# Reading a LolA binder one swap at a time

LolA is a periplasmic carrier that ferries lipoproteins toward the outer membrane of bacteria. The target here is a LolA protein from a Verrucomicrobiota bacterium, possibly just one domain of it, and the binder is a 76-residue miniprotein. The structures and effects described below were all worked out by computer from modelled interfaces; none was measured in an experiment.

Target sequence: MKRFFLFVSWGVMGWAFFSPFAAAGATLPPACQKAFRRALDADAAWRMSRMLPGATHPLVSTGLVSCARFRGIIWDVRAPFASTITMTTNALVFADEEGMRIKDFVDWPYYAEIRDRTDAFAAGDMSAFDGLFDWQSRSIGTNGWVLTLTPAFSQIRSLFTKLVVSGAAEITNVTWHTARQGTILLEFAELGQGTHRLWERTSK

Starting binder sequence: MSDSYFSYFFAAFAIFFNFTPIEDIIEAYKKLRDDGELSPDLEVFFIFLLIVSYVRNGHDISDESRKFFEDLIKKL

Predicted complex (target, then binder):
Amino acid sequence: MKRFFLFVSWGVMGWAFFSPFAAAGATLPPACQKAFRRALDADAAWRMSRMLPGATHPLVSTGLVSCARFRGIIWDVRAPFASTITMTTNALVFADEEGMRIKDFVDWPYYAEIRDRTDAFAAGDMSAFDGLFDWQSRSIGTNGWVLTLTPAFSQIRSLFTKLVVSGAAEITNVTWHTARQGTILLEFAELGQGTHRLWERTSK
Amino acid sequence: MSDSYFSYFFAAFAIFFNFTPIEDIIEAYKKLRDDGELSPDLEVFFIFLLIVSYVRNGHDISDESRKFFEDLIKKL
Repeated sequence: MKRFFLFVSWGVMGWAFFSPFAAAGATLPPACQKAFRRALDADAAWRMSRMLPGATHPLVSTGLVSCARFRGIIWDVRAPFASTITMTTNALVFADEEGMRIKDFVDWPYYAEIRDRTDAFAAGDMSAFDGLFDWQSRSIGTNGWVLTLTPAFSQIRSLFTKLVVSGAAEITNVTWHTARQGTILLEFAELGQGTHRLWERTSK
Repeated sequence: MSDSYFSYFFAAFAIFFNFTPIEDIIEAYKKLRDDGELSPDLEVFFIFLLIVSYVRNGHDISDESRKFFEDLIKKL
């Protein structure tokens, strides 16, 4: 992939005709694009399975996630141990049975830039992946899809070797293939679009 | 009122790095920097990953890694 497209804003897709990846990515299945947009403002139940190298059984955790477009994300772990991660426009809060840890970004001018740059990535804008990942997608049946992301830099491949996202109208699976920590499978079941259950609970 | 741009896909991506030792993330950052491959966009992305790992795992971070992270954030 050449230079006239941009990673800078996570943003602007370049010309669709410059590579087989960009041509495939510029034509992401419509259901894939819609599923990424739905994930910006929805509630979901999730189940995470981590198969460590040499393990005979996965480590399983479960919980809820609540994404509210104007407020942020609450990632709520219900099992095996209760904890939360809350990401707002200006703070990252982790809480568990032992306490609360907060990073306040009010005095950190780059947080707004991080937020804005991650918007394209979170929405599945392929310009955010260009030069950072080699990526491809394919359709499965009428409205199913798979998106595969492989790190373009060897320095990043030491952390993970690929990320596979799949679904239909919704994102249903994210599989993270790590270099040394095994495979992590995350399964989603969307509970409602535009619902903010964890946010409503905390606002009372 | 600020808009939120986070999705549960992005949250899931960030959460995966909870299982990666912060030292490995720091090592990858340094290698990219030393190899001249650390663009501004890539640096912003790594700093976010480091922040998530630090907040999640701050009790278990070595003094060396803590100092590296805190010095990096102070410059930003």

## How the starting design sits

The starting binder was modelled as four helices. Its first was crowded with phenylalanines that faced nonpolar target residues, among them Phe36, Phe121, Leu159 and Trp176. Helix 2 touched the target's Phe153 and Gln155. Helix 3 ran past Trp108, Leu92 and Arg101, and the binder's C-terminal end rested near Trp108 and Tyr110. Each mutant below was compared with the incumbent, meaning the best design up to that point.

## Along the first helix

The first mutant carried two swaps, phenylalanine 13 to arginine and phenylalanine 45 to isoleucine. Phe13, on helix 1, had packed against the target's Phe121 and Leu163, while Phe45, on helix 3, had no lasting contact. Predicted affinity was lower than the incumbent's, so the starting design stayed in place. Arg13 found no stable partner, Ile45 only grazed the target's Phe7, and the binder shifted in its site. A charged side chain probably suits this nonpolar patch poorly, though the two swaps were not separated.

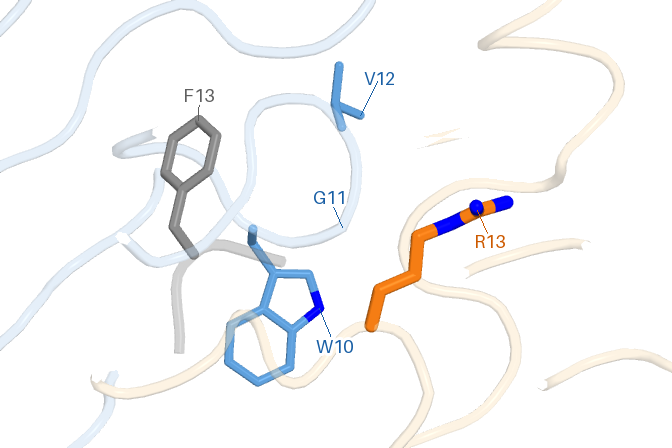
Phenylalanine 13 to arginine, with the old side chain in gray, the new one in orange and the target's Trp10, Gly11 and Val12 in blue. Each close-up shows one of several predicted models, with close polar atoms joined by dashes; the text counts only contacts that most of the models share.

The next mutant combined serine 7 to threonine, tyrosine 8 to phenylalanine and glutamate 37 to phenylalanine. Ser7 had touched the target's Ala39 and Leu40, and its side chain had hydrogen-bonded to the backbone of Ala122. Tyr8 had packed among Ala39, Ala44, Val65, Cys67 and Phe188, and Glu37 had rested on Phe153. Again the incumbent held, with the mutant's predicted affinity lower. Thr7 moved to Met87 and Thr88, Phe8 to Leu40, Cys67 and Ile73, and Phe37 stayed on Phe153. The binder's Phe9 also lost Val165 and Ile171, a plausible cost of the shifted pose.

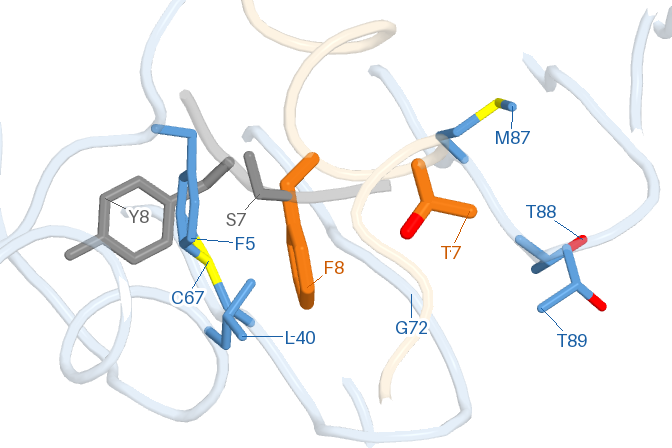
Tyrosine 8 to phenylalanine and serine 7 to threonine, near the target's Leu40, Cys67, Met87 and Thr88.

A single swap followed, isoleucine 15 to proline, in the middle of helix 1. Ile15 had packed on the target's Met48 and Trp75. This time predicted affinity was higher, and the proline design became the incumbent. Pro15 kept Met48 and exchanged Trp75 for Leu186. Nearby, the binder's Phe10 gained Ile73 and Ile85. Proline often disturbs helices, but here the segment was still modelled as one; the new phenylalanine contacts may account for the gain.

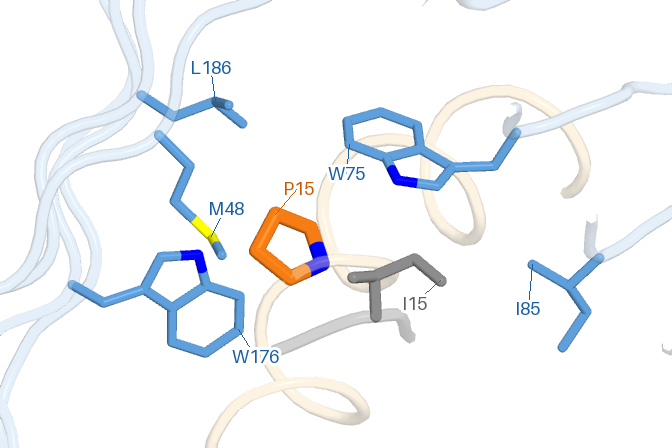
Isoleucine 15 to proline, with the target's Met48, Trp75 and Leu186.

## Helix 3 and the leading loop

Two helix 3 swaps came next, aspartate 41 to leucine and valine 55 to leucine. Asp41 had formed a salt bridge with the target's Arg117. Val55 had packed on Leu92, Phe94 and Lys103, while its backbone hydrogen-bonded to Arg101. The pair gave lower predicted affinity, and the incumbent was kept. Leu41 touched Glu113, Arg117 and Leu132; Leu55 held Leu92, Phe94 and Arg101 and kept the backbone bond. Since both new leucines made contacts, the cost may lie in helix 1, where Phe10, Phe13 and Ala14 each lost a target contact.

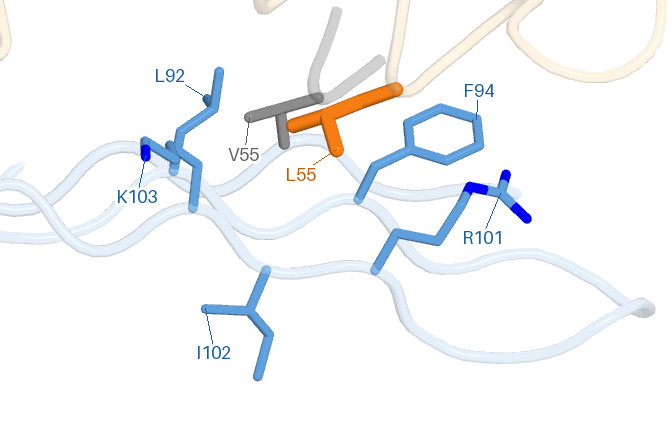
Valine 55 to leucine, beside the target's Leu92, Phe94, Arg101 and Lys103.

Another mutant joined tyrosine 5 to phenylalanine in the leading loop, alanine 12 to leucine on helix 1 and leucine 42 to valine on helix 3. Tyr5 had touched the target's Ala122, Ala12 had only skimmed Trp176, and Leu42 had packed on Leu132 and Phe153. Predicted affinity rose, and all three swaps were carried forward in a new incumbent. Phe5 now sat among Phe105, Tyr111, Ile114 and Arg115. Leu12 packed on Phe121 and Val165, its backbone hydrogen-bonding to Trp176, while Val42 kept both old contacts. More nonpolar surface against a nonpolar site is the likely benefit, though no single swap can claim it.

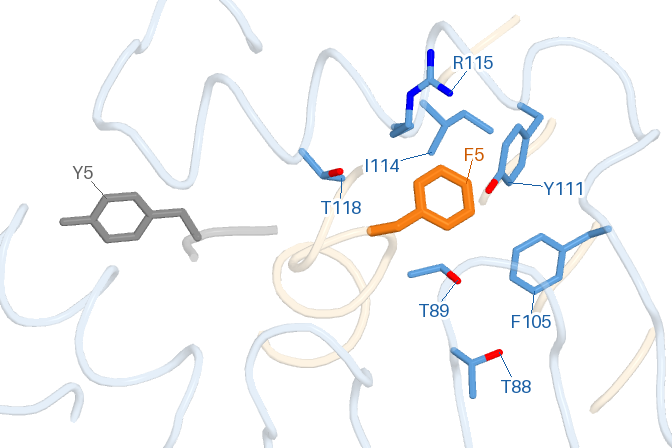
Tyrosine 5 to phenylalanine, among the target's Phe105, Tyr111, Ile114 and Arg115.

## Phenylalanine 16 and the fourth helix

The following mutant changed phenylalanine 16 to alanine, arginine 56 to tyrosine and isoleucine 73 to tyrosine. Phe16 had covered the target's Leu159, Phe160 and Trp176. Arg56 had packed on Phe94, with a backbone hydrogen bond to Arg101, and Ile73 had sat on Pro109. The result was a much lower predicted affinity, leaving the incumbent unchanged. Ala16 kept only Trp176. Tyr56 added Ile85, and Tyr73 reached Lys103, Asp107 and Trp108, its side chain hydrogen-bonding to the backbones of Asp104 and Trp108. Those additions did not make up the loss, which may stem partly from the missing bulk at position 16.

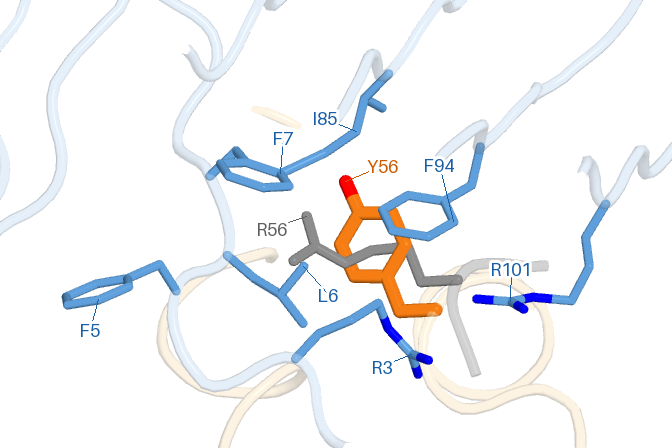
Arginine 56 to tyrosine, near the target's Ile85, Phe94 and Arg101.

Position 16 changed again in a mutant with phenylalanine 5 to tryptophan, phenylalanine 16 to leucine and phenylalanine 17 to leucine. Phe5 had its cluster around the target's Tyr111 and Ile114, Phe16 its three partners, and Phe17 no steady contact. Predicted affinity was lower, and the incumbent stayed. Trp5 swung over to Phe36, Arg37, Leu40, Thr118 and Ala122. Leu16, like alanine before it, held only Trp176, and Leu17 remained idle. The smaller side chain at 16 may again have left the pocket underfilled, but the tryptophan could equally have contributed.

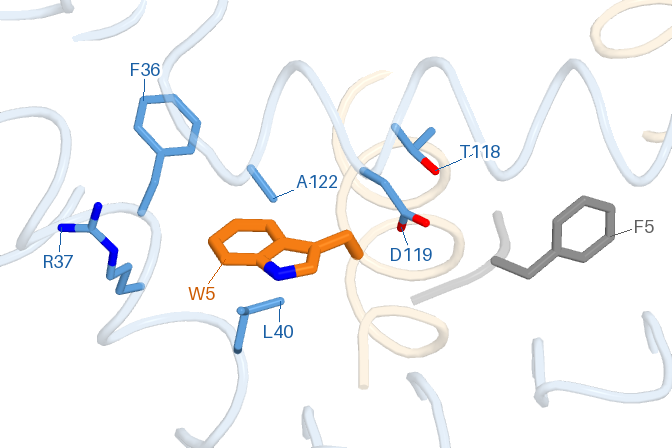
Phenylalanine 5 to tryptophan, with the target's Phe36, Arg37, Leu40, Thr118 and Ala122.

Isoleucine 73 to leucine was then tried alone, against the same Pro109 contact. Predicted affinity was essentially unchanged, and the incumbent was retained. Leu73 still packed on Pro109, and the binder's Leu76 picked up Tyr110. The two side chains are close in size and equally nonpolar, which fits the flat result.

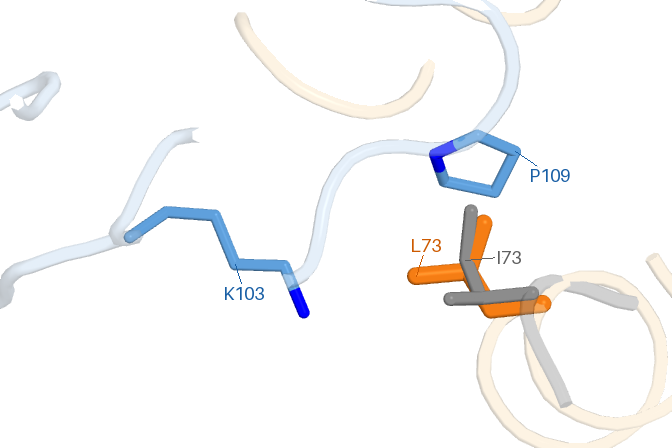
Isoleucine 73 to leucine, beside the target's Lys103 and Pro109.

## Positions 7 and 8, then helix 3 again

One mutant paired serine 7 to valine with tyrosine 8 to phenylalanine. Ser7 now packed on the target's Ile73. Tyr8 touched Phe36, Leu40, Phe121 and Ala122, and its side chain hydrogen-bonded to the backbones of Phe36 and Arg37. Predicted affinity came out about level, so the swaps were not carried forward. Val7 added Gly72, while Phe8 packed on Phe36, Ala39 and Ile171 without those hydrogen bonds. Nonpolar contact may have offset the lost polar ones.

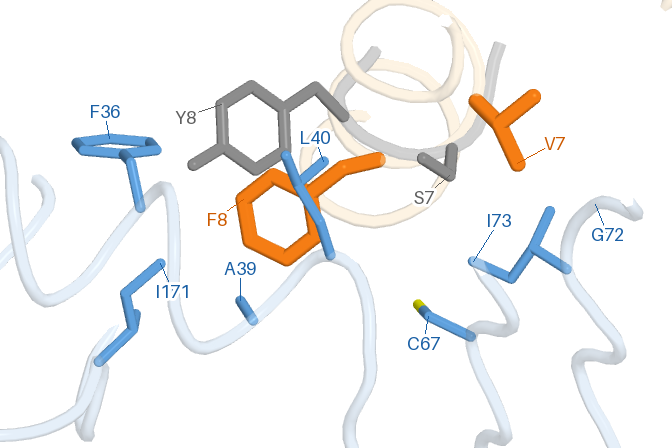
Tyrosine 8 to phenylalanine and serine 7 to valine, with the target's Phe36, Ala39, Gly72, Ile73 and Ile171.

Aspartate 41 to leucine returned, now beside isoleucine 51 to methionine. Asp41 still had its salt bridge with the target's Arg117, and Ile51 packed on Trp108. Predicted affinity was higher, and both swaps entered a new incumbent. Leu41 kept contact with Arg117 and added Phe129 and Leu132; Met51 kept Trp108 and added Lys103. The added nonpolar contact may have outweighed the lost salt bridge, with the credit shared between the swaps.

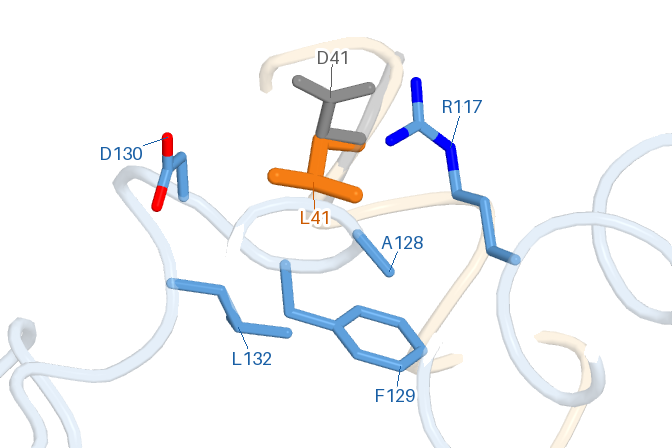
Aspartate 41 to leucine, near the target's Arg117, Phe129 and Leu132.

## The far end of helix 1 and the C-terminus

Three swaps came together next: asparagine 18 to alanine, phenylalanine 19 to glutamine and valine 55 to leucine. Asn18 had touched the target's Met48, and Phe19 had packed on Met48, Arg50 and Ile184. Val55 had held Leu92 and Lys103 plus its backbone bond to Arg101. The incumbent survived, as predicted affinity fell. Ala18 merely brushed Ile85, Gln19 swapped its packing for a hydrogen bond to Arg50, and Leu55 added Arg101 to its packing. Losing an aromatic side chain at position 19 is a likely cost.

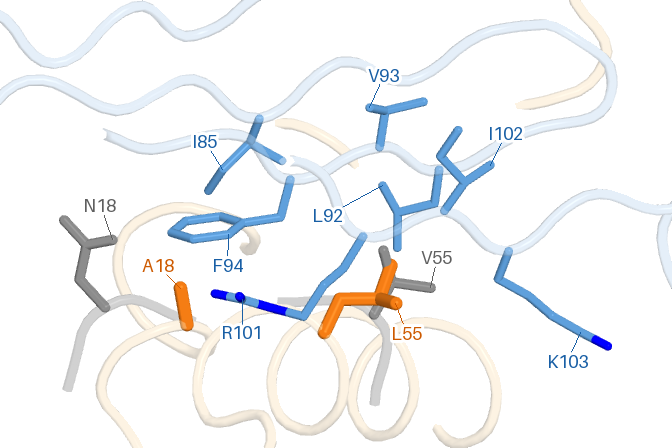
Valine 55 to leucine and asparagine 18 to alanine, with the target's Ile85, Leu92, Arg101 and Lys103.

At the C-terminus, leucine 76 to proline was tested by itself. Leu76 had packed on the target's Pro109 and Tyr110. Predicted affinity was lower, and the incumbent stayed. Pro76 made no lasting contact, so the lost nonpolar packing probably explains the drop.

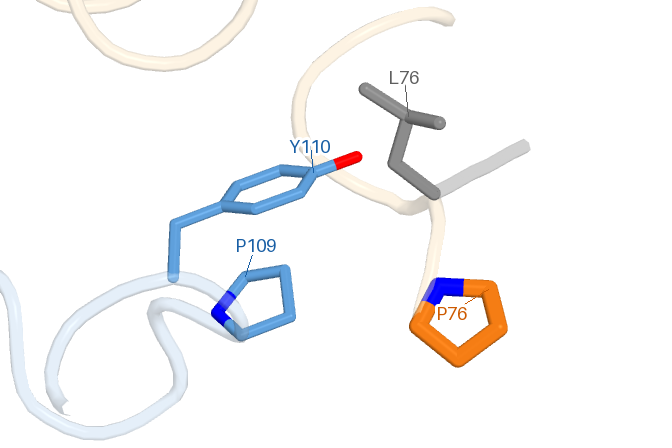
Leucine 76 to proline, beside the target's Pro109 and Tyr110.

Phenylalanine 19 to glutamine and valine 55 to leucine then reappeared without the alanine at 18, replacing the same contacts. Predicted affinity was far lower, and the incumbent was untouched. Gln19 again bonded to the target's Arg50, and Leu55 packed on Leu92 and Arg101. The binder's Phe10 lost Trp75 and Ile85, as it had in the earlier trio. One polar bond seems a poor trade for Phe19's packing, but the contacts do not explain why this pair fared worse than the trio.

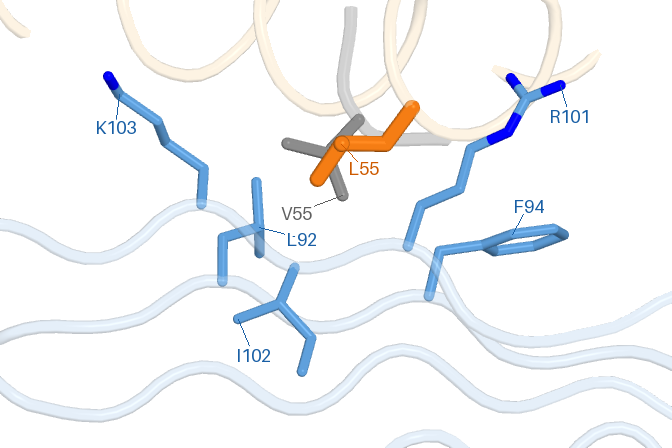
Valine 55 to leucine, with the target's Leu92, Phe94 and Arg101.

## The polar rim

A charge-altering mutant changed aspartate 35 to glutamate, glutamate 37 to lysine and lysine 75 to glutamate. Asp35 had hydrogen-bonded to the target's Gln155, Glu37 had packed on Phe153, and Lys75 had no steady contact. Predicted affinity was lower, and the incumbent remained. Glu35 kept Gln155, Lys37 kept Phe153, and Glu75 stayed free. The direct contacts therefore do not explain the drop.

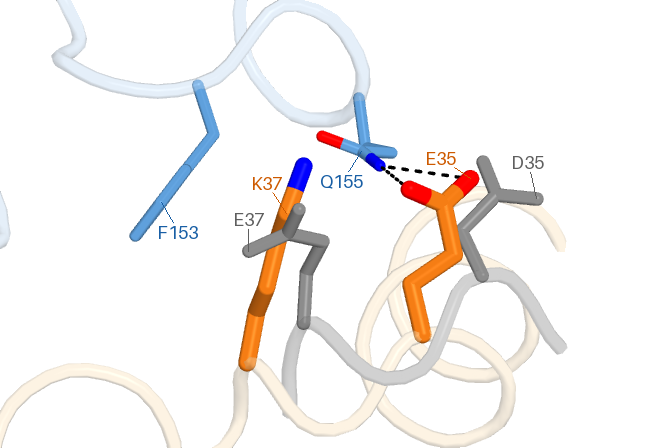
Glutamate 37 to lysine and aspartate 35 to glutamate, near the target's Phe153 and Gln155.

Histidine 59 to lysine was a lone swap in a loop, at a residue without steady target contact. Predicted affinity was lower here too, and the incumbent stood. Lys59 did form a salt bridge with the target's Glu98, as opposite charges can. Elsewhere Phe9, Asn18 and Ile73 each lost a contact, which may have cost more than the bridge returned.

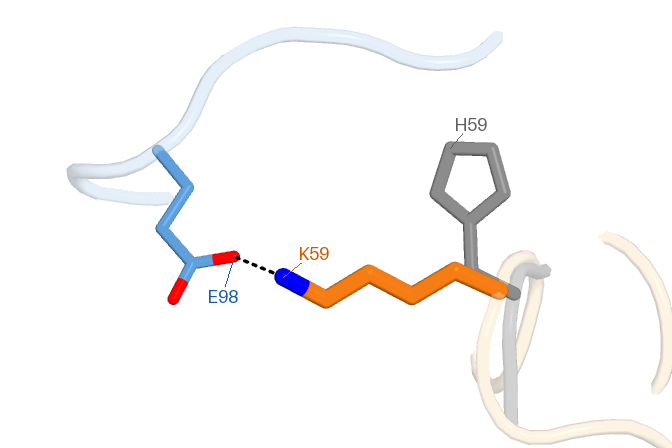
Histidine 59 to lysine, with the target's Glu98.

## The whole interface

The overall best was the design with proline 15, phenylalanine 5, leucine 12, valine 42, leucine 41 and methionine 51. Its predicted affinity was far higher than the starting design's, and its pose was modelled with confidence.

Final binder sequence: MSDSFFSYFFALFAPFFNFTPIEDIIEAYKKLRDDGELSPLVEVFFIFLLMVSYVRNGHDISDESRKFFEDLIKKL

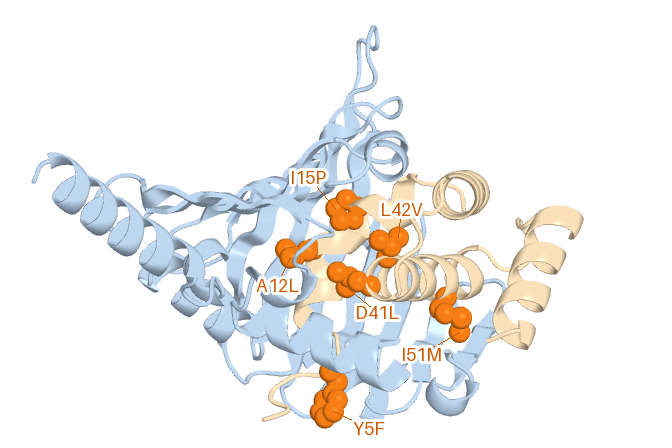
The whole final complex, target in pale blue and binder in pale orange, with the side chains that differ from the start shown as orange spheres.

## What this target wants from a binder

The predictions favor a nonpolar first helix. Phe13, Phe16 and Phe19 face greasy parts of the target, and every mutant that replaced one of them with something smaller, polar or charged did worse, though always alongside other swaps. Position 15 accepted proline, the clearest single gain. Phenylalanine at 5 and leucine at 12 arrived together in a better design, and tryptophan at 5 appeared only in a worse one.

On helix 3, the predictions favor nonpolar side chains at 41 and 51, facing the target's Leu132 and Trp108. Leucine at 41 also featured in one losing mutant, so its value may depend on its companions. Valine at 55 looks worth keeping: leucine there occurred only in losing mutants, but never alone. At the C-terminal end, leucine at 76 is favored over proline, while position 73 tolerates isoleucine or leucine.

What to avoid, on these predictions, is giving up nonpolar packing for a single polar contact. Glutamine 19 and lysine 59 each gained a partner in designs that were still predicted to bind less well. Tyrosine 8 looks more forgiving, since phenylalanine there, paired with valine 7, left the prediction level.